The target is an anti-sigma factor antagonist from Actinomycetota.

Target sequence: MDTFGTTASRSNGTAVVAVRGDVDLYTAPRLWEEIDAAIAGTPHELVIDLSGVSFLDSSGLSVLVKAHKRLRPVEGTVVIRGAAEQVYMALEISKLTSVLTVEAPARRSAT

Starting minibinder: MSDEEAEKAALAILEELKKKVEEGEDDPKIFITAVDLYYFMKEVGAEELVKMAEEIMISYIKKN

Predicted complex (target, then binder):
């Protein structure tokens, strides 16, 4: 049974790709296809919503690097939303937090 | 495999990845392998190789 899925939407120059399931060697190409399609519209902001992702390995991280490299020449930004603690730690370890906008893991509002 | 043997093998691979990044290769396997070796060398405690893997990741991300 394949629980991996993506949905995409667009509003006001922002493209959102929501991801659910595991991102690994087998599903990373499917994630990239959705991101590639979203980037073709040249958004100024691409949000990748990882709130439905429980596991993201090095293959998944490489897709995020590819998204970053594709948007960098056109000054588009990649925003990572909803990463659970383990996924957020992987983003820190892989240095993606230094080049992407990574929202902190969900917790209490401080405002 | 002993930790020393694992470290020698990892060093050889990391040196090759570093060369590929310097040559401008945009192959995602470079990044994937660097991440995987980071975790392996972290588990072994080979901190010099962990640092090398980190440097490769950063260089790959920033290189066009």
């Amino acid at each position: 049974m394949d629980t991996f899925g993506t949905t995409a939407s667009r509003s006001n120059g922002t493209a959102v790709v929501a991801v659910r399931g595991d991102v690994d060697l087998y599903t990373a190409p499917r994630l990239w296809e959705e991101i590639d399609a979203a980037i073709a519209g040249t958004p100024h902001e691409l949000v990748i919503d990882l709130s439905g992702v429980s596991f993201l390995d090095s293959s998944g991280l490489s897709v995020l690097v590819k998204a970053h490299k594709r948007l960098r020449p056109v000054e588009g930004t990649v925003v990572i939303r909803g990463a659970a603690e383990q996924v957020y730690m992987a983003l820190e370890i892989s240095k993606l937090t230094s080049v992407l906008t990574v929202e902190a893991p969900a917790r209490r509002s401080a405002t | 495999m002993s930790d020393e043997e694992a470290e020698k093998a990892a060093l050889a691979i990391l040196e090759e990845l570093k060369k590929k990044v310097e040559e401008g290769e945009d192959d995602p396997k470079i990044f994937i392998t660097a991440v995987d070796l980071y975790y392996f060398m972290k588990e072994v405690g080979a901190e010099e190789l962990v640092k090398m893997a980190e440097e490769i990741m950063i260089s790959y991300i920033k290189k066009n």

All structures here are computed, and every effect on binding is inferred from those models rather than measured.

The variant combining M57→Q, I58→K and K62→N should bind far less tightly than the starting design, which remains the reference. In binder helix 3, M57 rests against target S94 and I58 against target K95, but their polar replacements only graze that patch. Position 62 stays at the fringe of target R72 and V99. Looser packing and a lysine beside the target's own lysine are plausible costs, though the swaps are not separated here.

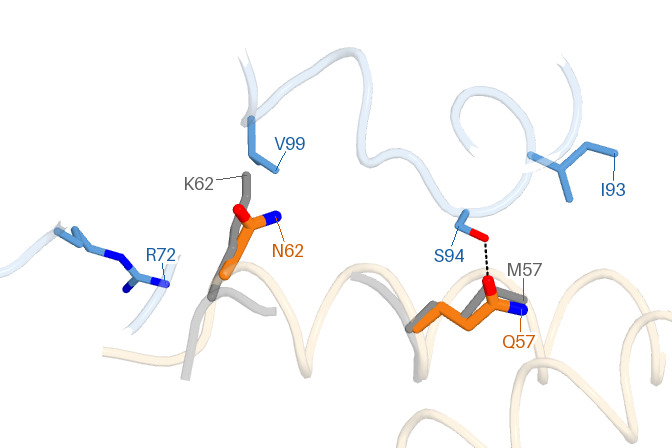
M57→Q and K62→N near target R72, I93, S94 and V99, with old side chains in gray, new ones in orange and target residues in blue. In every panel, a dashed line is a polar contact in that particular model; a bond that most other predictions lack is treated as absent in the text.

With E54→Y, predicted binding suffers badly. The helix 3 glutamate lies against target K95 and forms a salt bridge with it. Tyrosine removes the charge and adds bulk, either of which could explain why the model can no longer place the binder reliably.

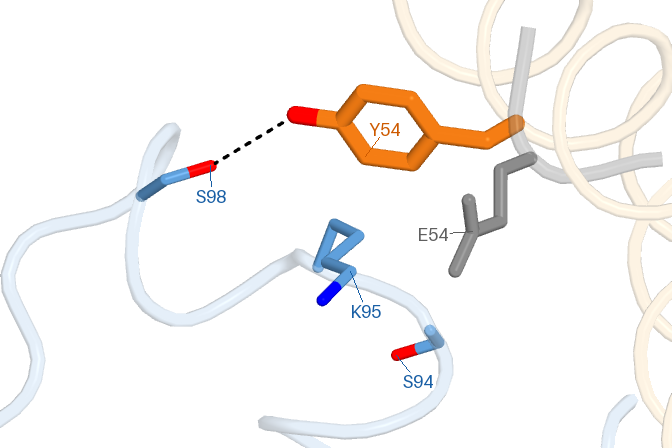
E54→Y with target S94, K95 and S98.

In the predictions, K62→N on its own appears to boost binding. Both side chains only brush target R72 and V99, so contacts do not explain the gain, although removing a positive charge near the arginine may help. N62 joins the reference, and the earlier loss now points to the other two swaps.

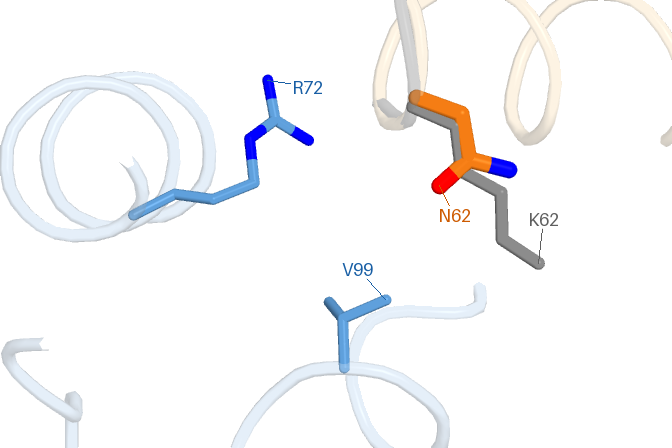
K62→N with target R72 and V99.

The D26→T, I32→S and Y60→W variant should bind much more weakly than the reference. Binder loop residue D26 pairs with target K69, I32 in helix 2 covers target S58, S59 and S62, and Y60 in helix 3 lies on target V65 and K69, with a backbone hydrogen bond to the latter. The variant alters all three and yields no trustworthy complex, so the loss cannot be pinned on one.

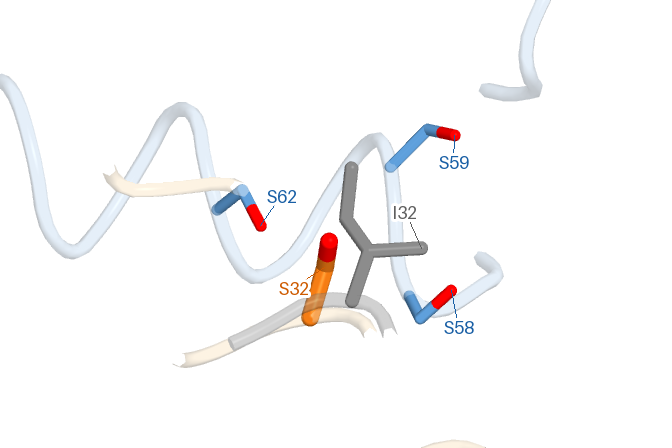
I32→S with target S58, S59 and S62.

For F31→R, D36→E and Y38→W together, modelled binding drops sharply, and the binder's placement is again uncertain. In the reference, these helix 2 residues respectively sit on target L61, S62 and V65, hydrogen-bond to target S58, and lean on target I93. A charged arginine seems ill suited to the largely nonpolar patch under F31, but the other swaps may contribute.

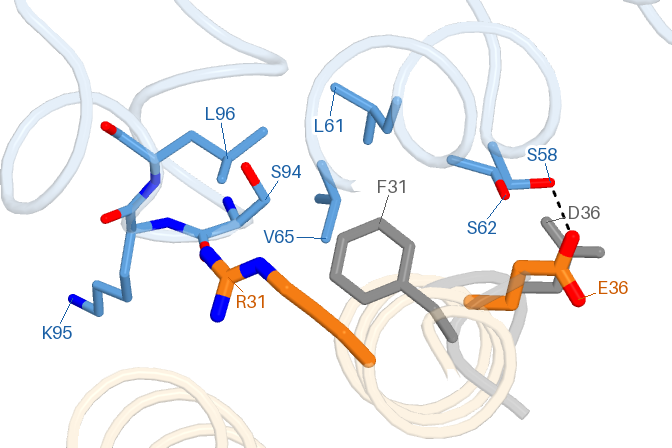
F31→R and D36→E with target S58, L61, S62, V65, S94, K95 and L96.

Going by the models, I32→M appears neutral. Methionine covers target S58, S59 and S62 just as isoleucine does, suggesting that these small side chains accommodate either nonpolar shape. The reference keeps I32.

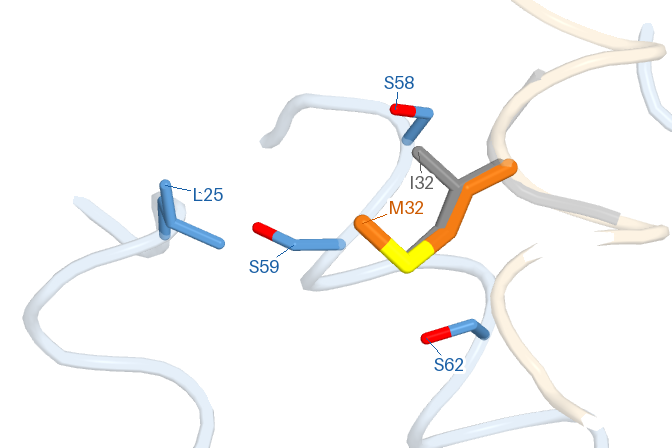
I32→M with target L25, S58, S59 and S62.

The M57→L variant should bind far less tightly than the reference. Leucine is shorter and branched, yet it meets target S94 as methionine does, so the contacts leave this loss unexplained.

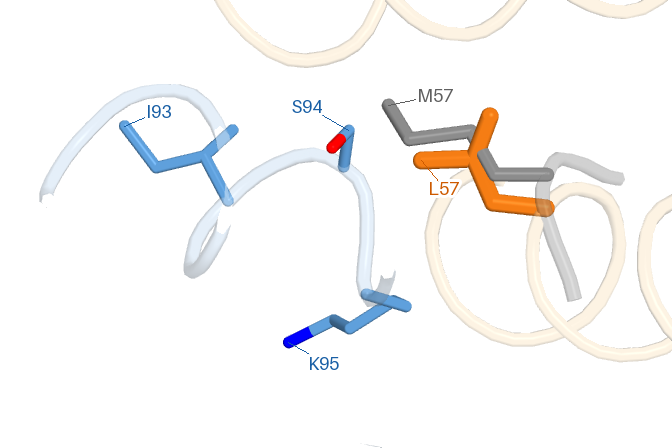
M57→L with target I93, S94 and K95.

As for D26→N, binding is expected to suffer. The loop aspartate's salt bridge to target K69 disappears, and asparagine finds no lasting partner. Since the two side chains are nearly the same size, the negative charge is probably what matters.

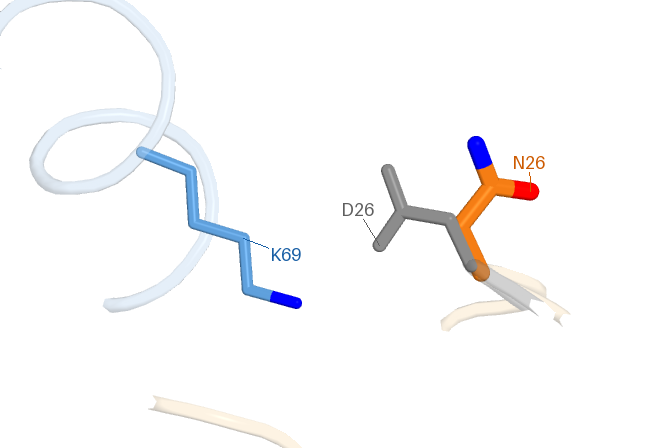
D26→N with target K69.

By prediction, Y38→A, Y39→M and K63→S together appear to strengthen binding. In helix 2, A38 gives up its contact with target I93, while M39 maintains its own. Near the binder's C-terminus, K63's backbone hydrogen bond to target K69 gives way to S63 hydrogen-bonding with K69 and, through the backbone, with target R72. Binder V35 also gains target S94, and binder M57 picks up target K95 as I61 leaves it.

Smaller side chains may let the helices settle differently, and serine may suit the basic patch better than lysine, but no single swap can take the credit. All three enter the reference.

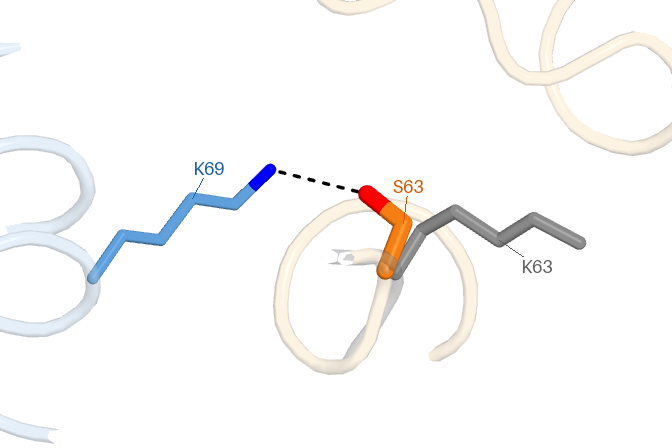
K63→S with target K69.

The I58→T variant should bind about as well as this new reference. The smaller threonine only skims target K95, where isoleucine sits snugly, but binder I61 regains that lysine and may compensate. I58 stays.

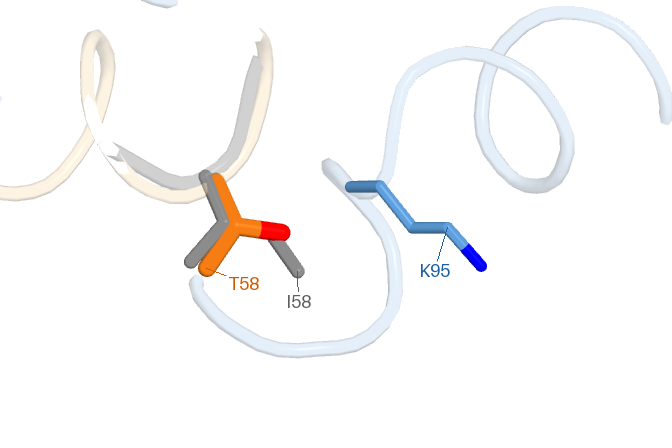
I58→T with target K95.

When I32→M is applied to the updated reference, predicted binding is unaffected. Methionine again lies across target S58, S59 and S62 without gaining a partner, and is not carried forward.

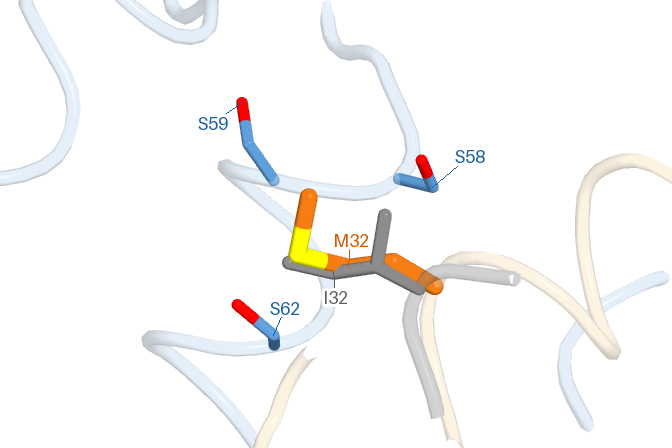
I32→M with target S58, S59 and S62.

In the computed complex, D26→Q, M39→W and S63→Y appear to compromise binding severely. Q26 reduces the salt bridge with target K69 to a hydrogen bond, and Y63 loses serine's hydrogen bonds, making only glancing contact with target K69 and R72. W39 reaches target A90 as well as I93, but any benefit is probably outweighed by the weaker hold on the basic patch.

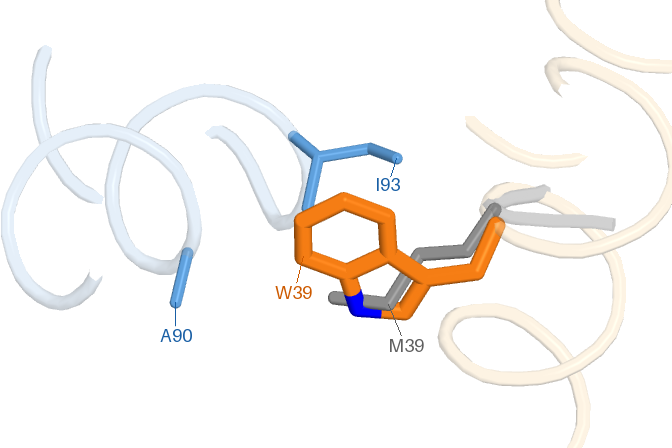
M39→W with target A90 and I93.

The L11→E variant should match the reference in binding. This helix 1 position has no persistent contact with the target as either residue, which likely explains why the added charge makes little difference. L11 is retained.

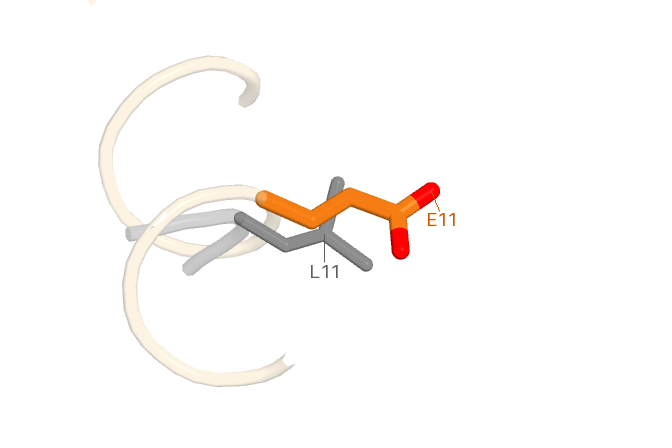
L11→E, with no target residue close enough to draw.

With E23→A, I32→M and M57→L, modelled binding holds steady. Position 23 in helix 1 stays off the interface, M32 covers the usual target serines, and L57 preserves packing on target S94 and K95. Binder M39 adds target A90 and binder I61 adds target K95, with no net gain. Leucine at 57 is tolerated in this setting, but none of the swaps is kept.

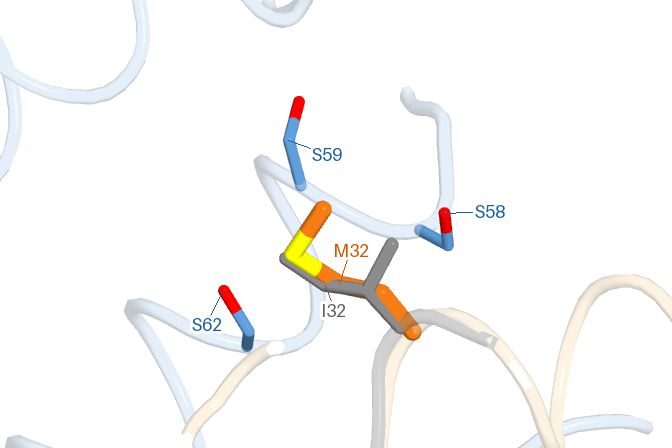
I32→M with target S58, S59 and S62.

According to the models, F40→L appears neutral. Although it belongs to helix 2, position 40 engages the target with neither side chain, and one nonpolar residue seems to stand in for the other. The reference keeps F40.

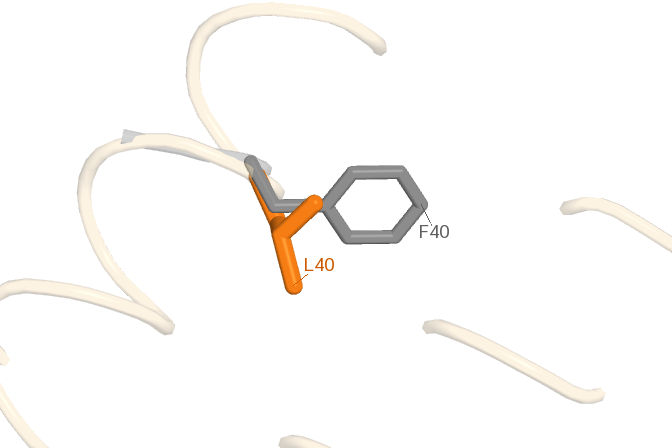
F40→L, with no target residue close enough to draw.

The N64→P variant should bind as tightly as the reference. The terminal asparagine merely grazes target R72, and proline grazes target K69 instead. Neither seems to offer much grip, and N64 stays.

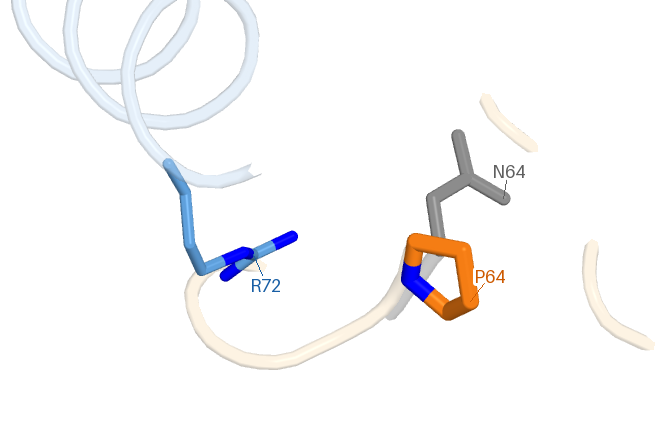
N64→P with target R72.

In the case of E7→K, I32→M and M57→L, binding is predicted to be unchanged. The charge reversal falls in helix 1, out of contact with the target. M32 and L57 keep their predecessors' partners, while binder I61 adds target K95. The reference stands.

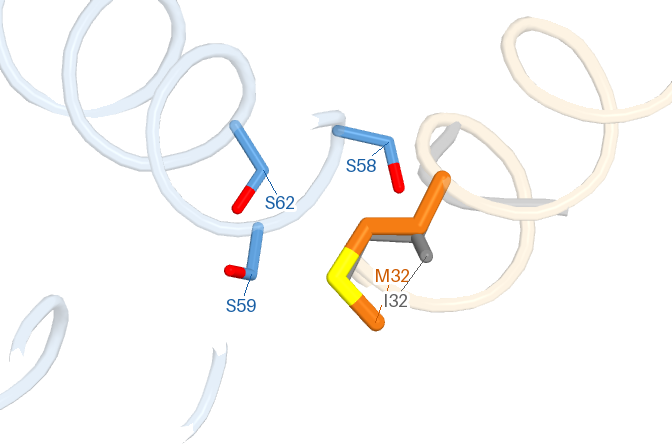
I32→M with target S58, S59 and S62.

Judging from the predictions, D26→E, D36→S and N64→Y appear to weaken binding greatly. E26 keeps the negative charge but loses the salt bridge to target K69, suggesting that side-chain length matters too. S36 drops the hydrogen bond to target S58, and Y64 only brushes target K69 and R72. The two lost polar links are the likeliest causes, and binder I61's renewed contact with target K95 does not make up for the loss.

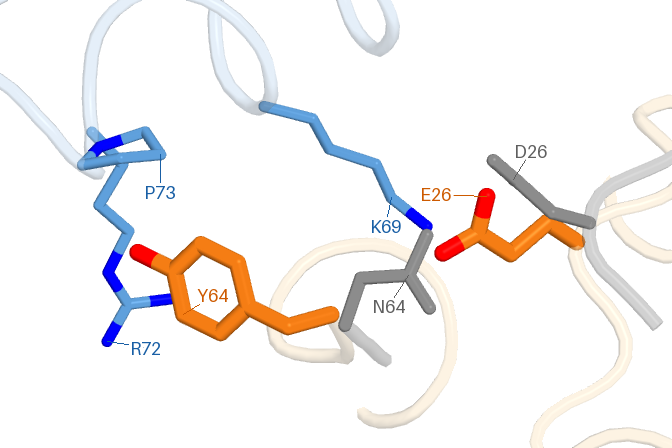
N64→Y and D26→E with target K69, R72 and P73.

The M57→L variant, now made alone on the current reference, should bind about equally well, and is not adopted. L57 keeps target S94 and K95, while binder F31 gains S94 and binder I61 gains K95. The same swap is very costly before the changes at binder positions 38, 39 and 63, so its effect seems to depend on the surrounding interface.

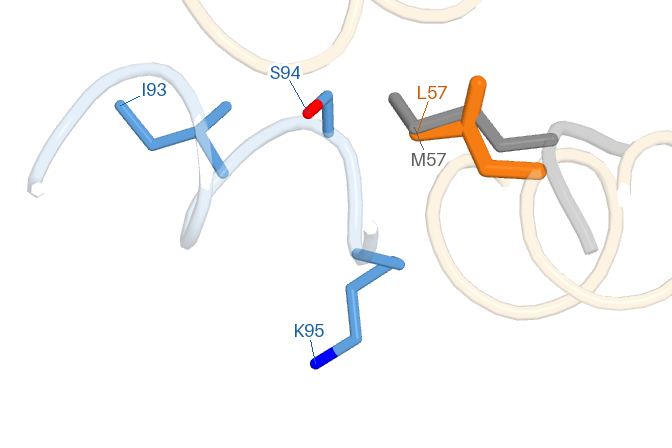
M57→L with target I93, S94 and K95.

The best design overall carries Y38→A, Y39→M, K62→N and K63→S. It is predicted to bind far better than the starting design, with a confidently modelled interface.

Final minibinder: MSDEEAEKAALAILEELKKKVEEGEDDPKIFITAVDLAMFMKEVGAEELVKMAEEIMISYINSN

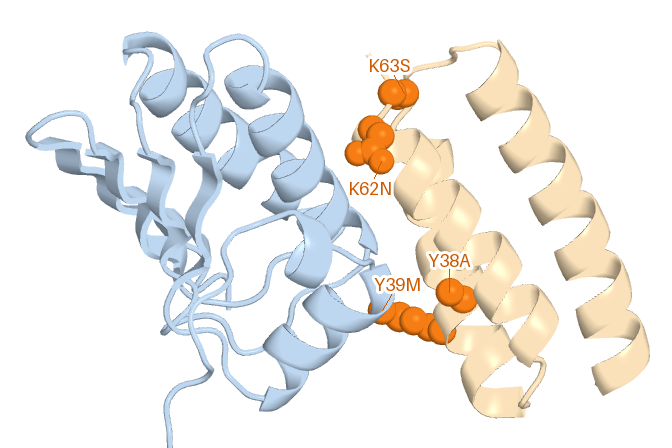
The final complex, with the target in pale blue, the binder in pale orange and side chains that differ from the start as orange spheres.

The predictions favor a binder that lays nonpolar side chains from helices 2 and 3 along the target's helices. Binder F31, Y60 and I61 gather around target V65, and isoleucine or methionine at binder 32 covers target S58, S59 and S62. Binder V35, M39, M57 and I58 pack along target I93, S94 and K95. Methionine is the safer choice at 57, threonine is tolerated at 58, and position 38 needs no aromatic ring in this combination.

Around that core, the models favor short polar or acidic residues: aspartate at binder 26 for target K69, serine at 63 for target K69 and R72, and asparagine rather than lysine at 62. D36 hydrogen-bonds to target S58, though it is never changed alone. E54 is worth keeping beside target K95, even though the final model shows packing there without the original salt bridge.

The clearest things to avoid are replacing D26, since every variant that does so is predicted to bind worse, and putting tyrosine at 54. Arginine at 31, serine at 32, lysine at 58 and tyrosine at 63 are suspect, but only as parts of losing combinations. The swaps tried at binder positions 7, 11, 23 and 40, away from the interface, bring no predicted gain.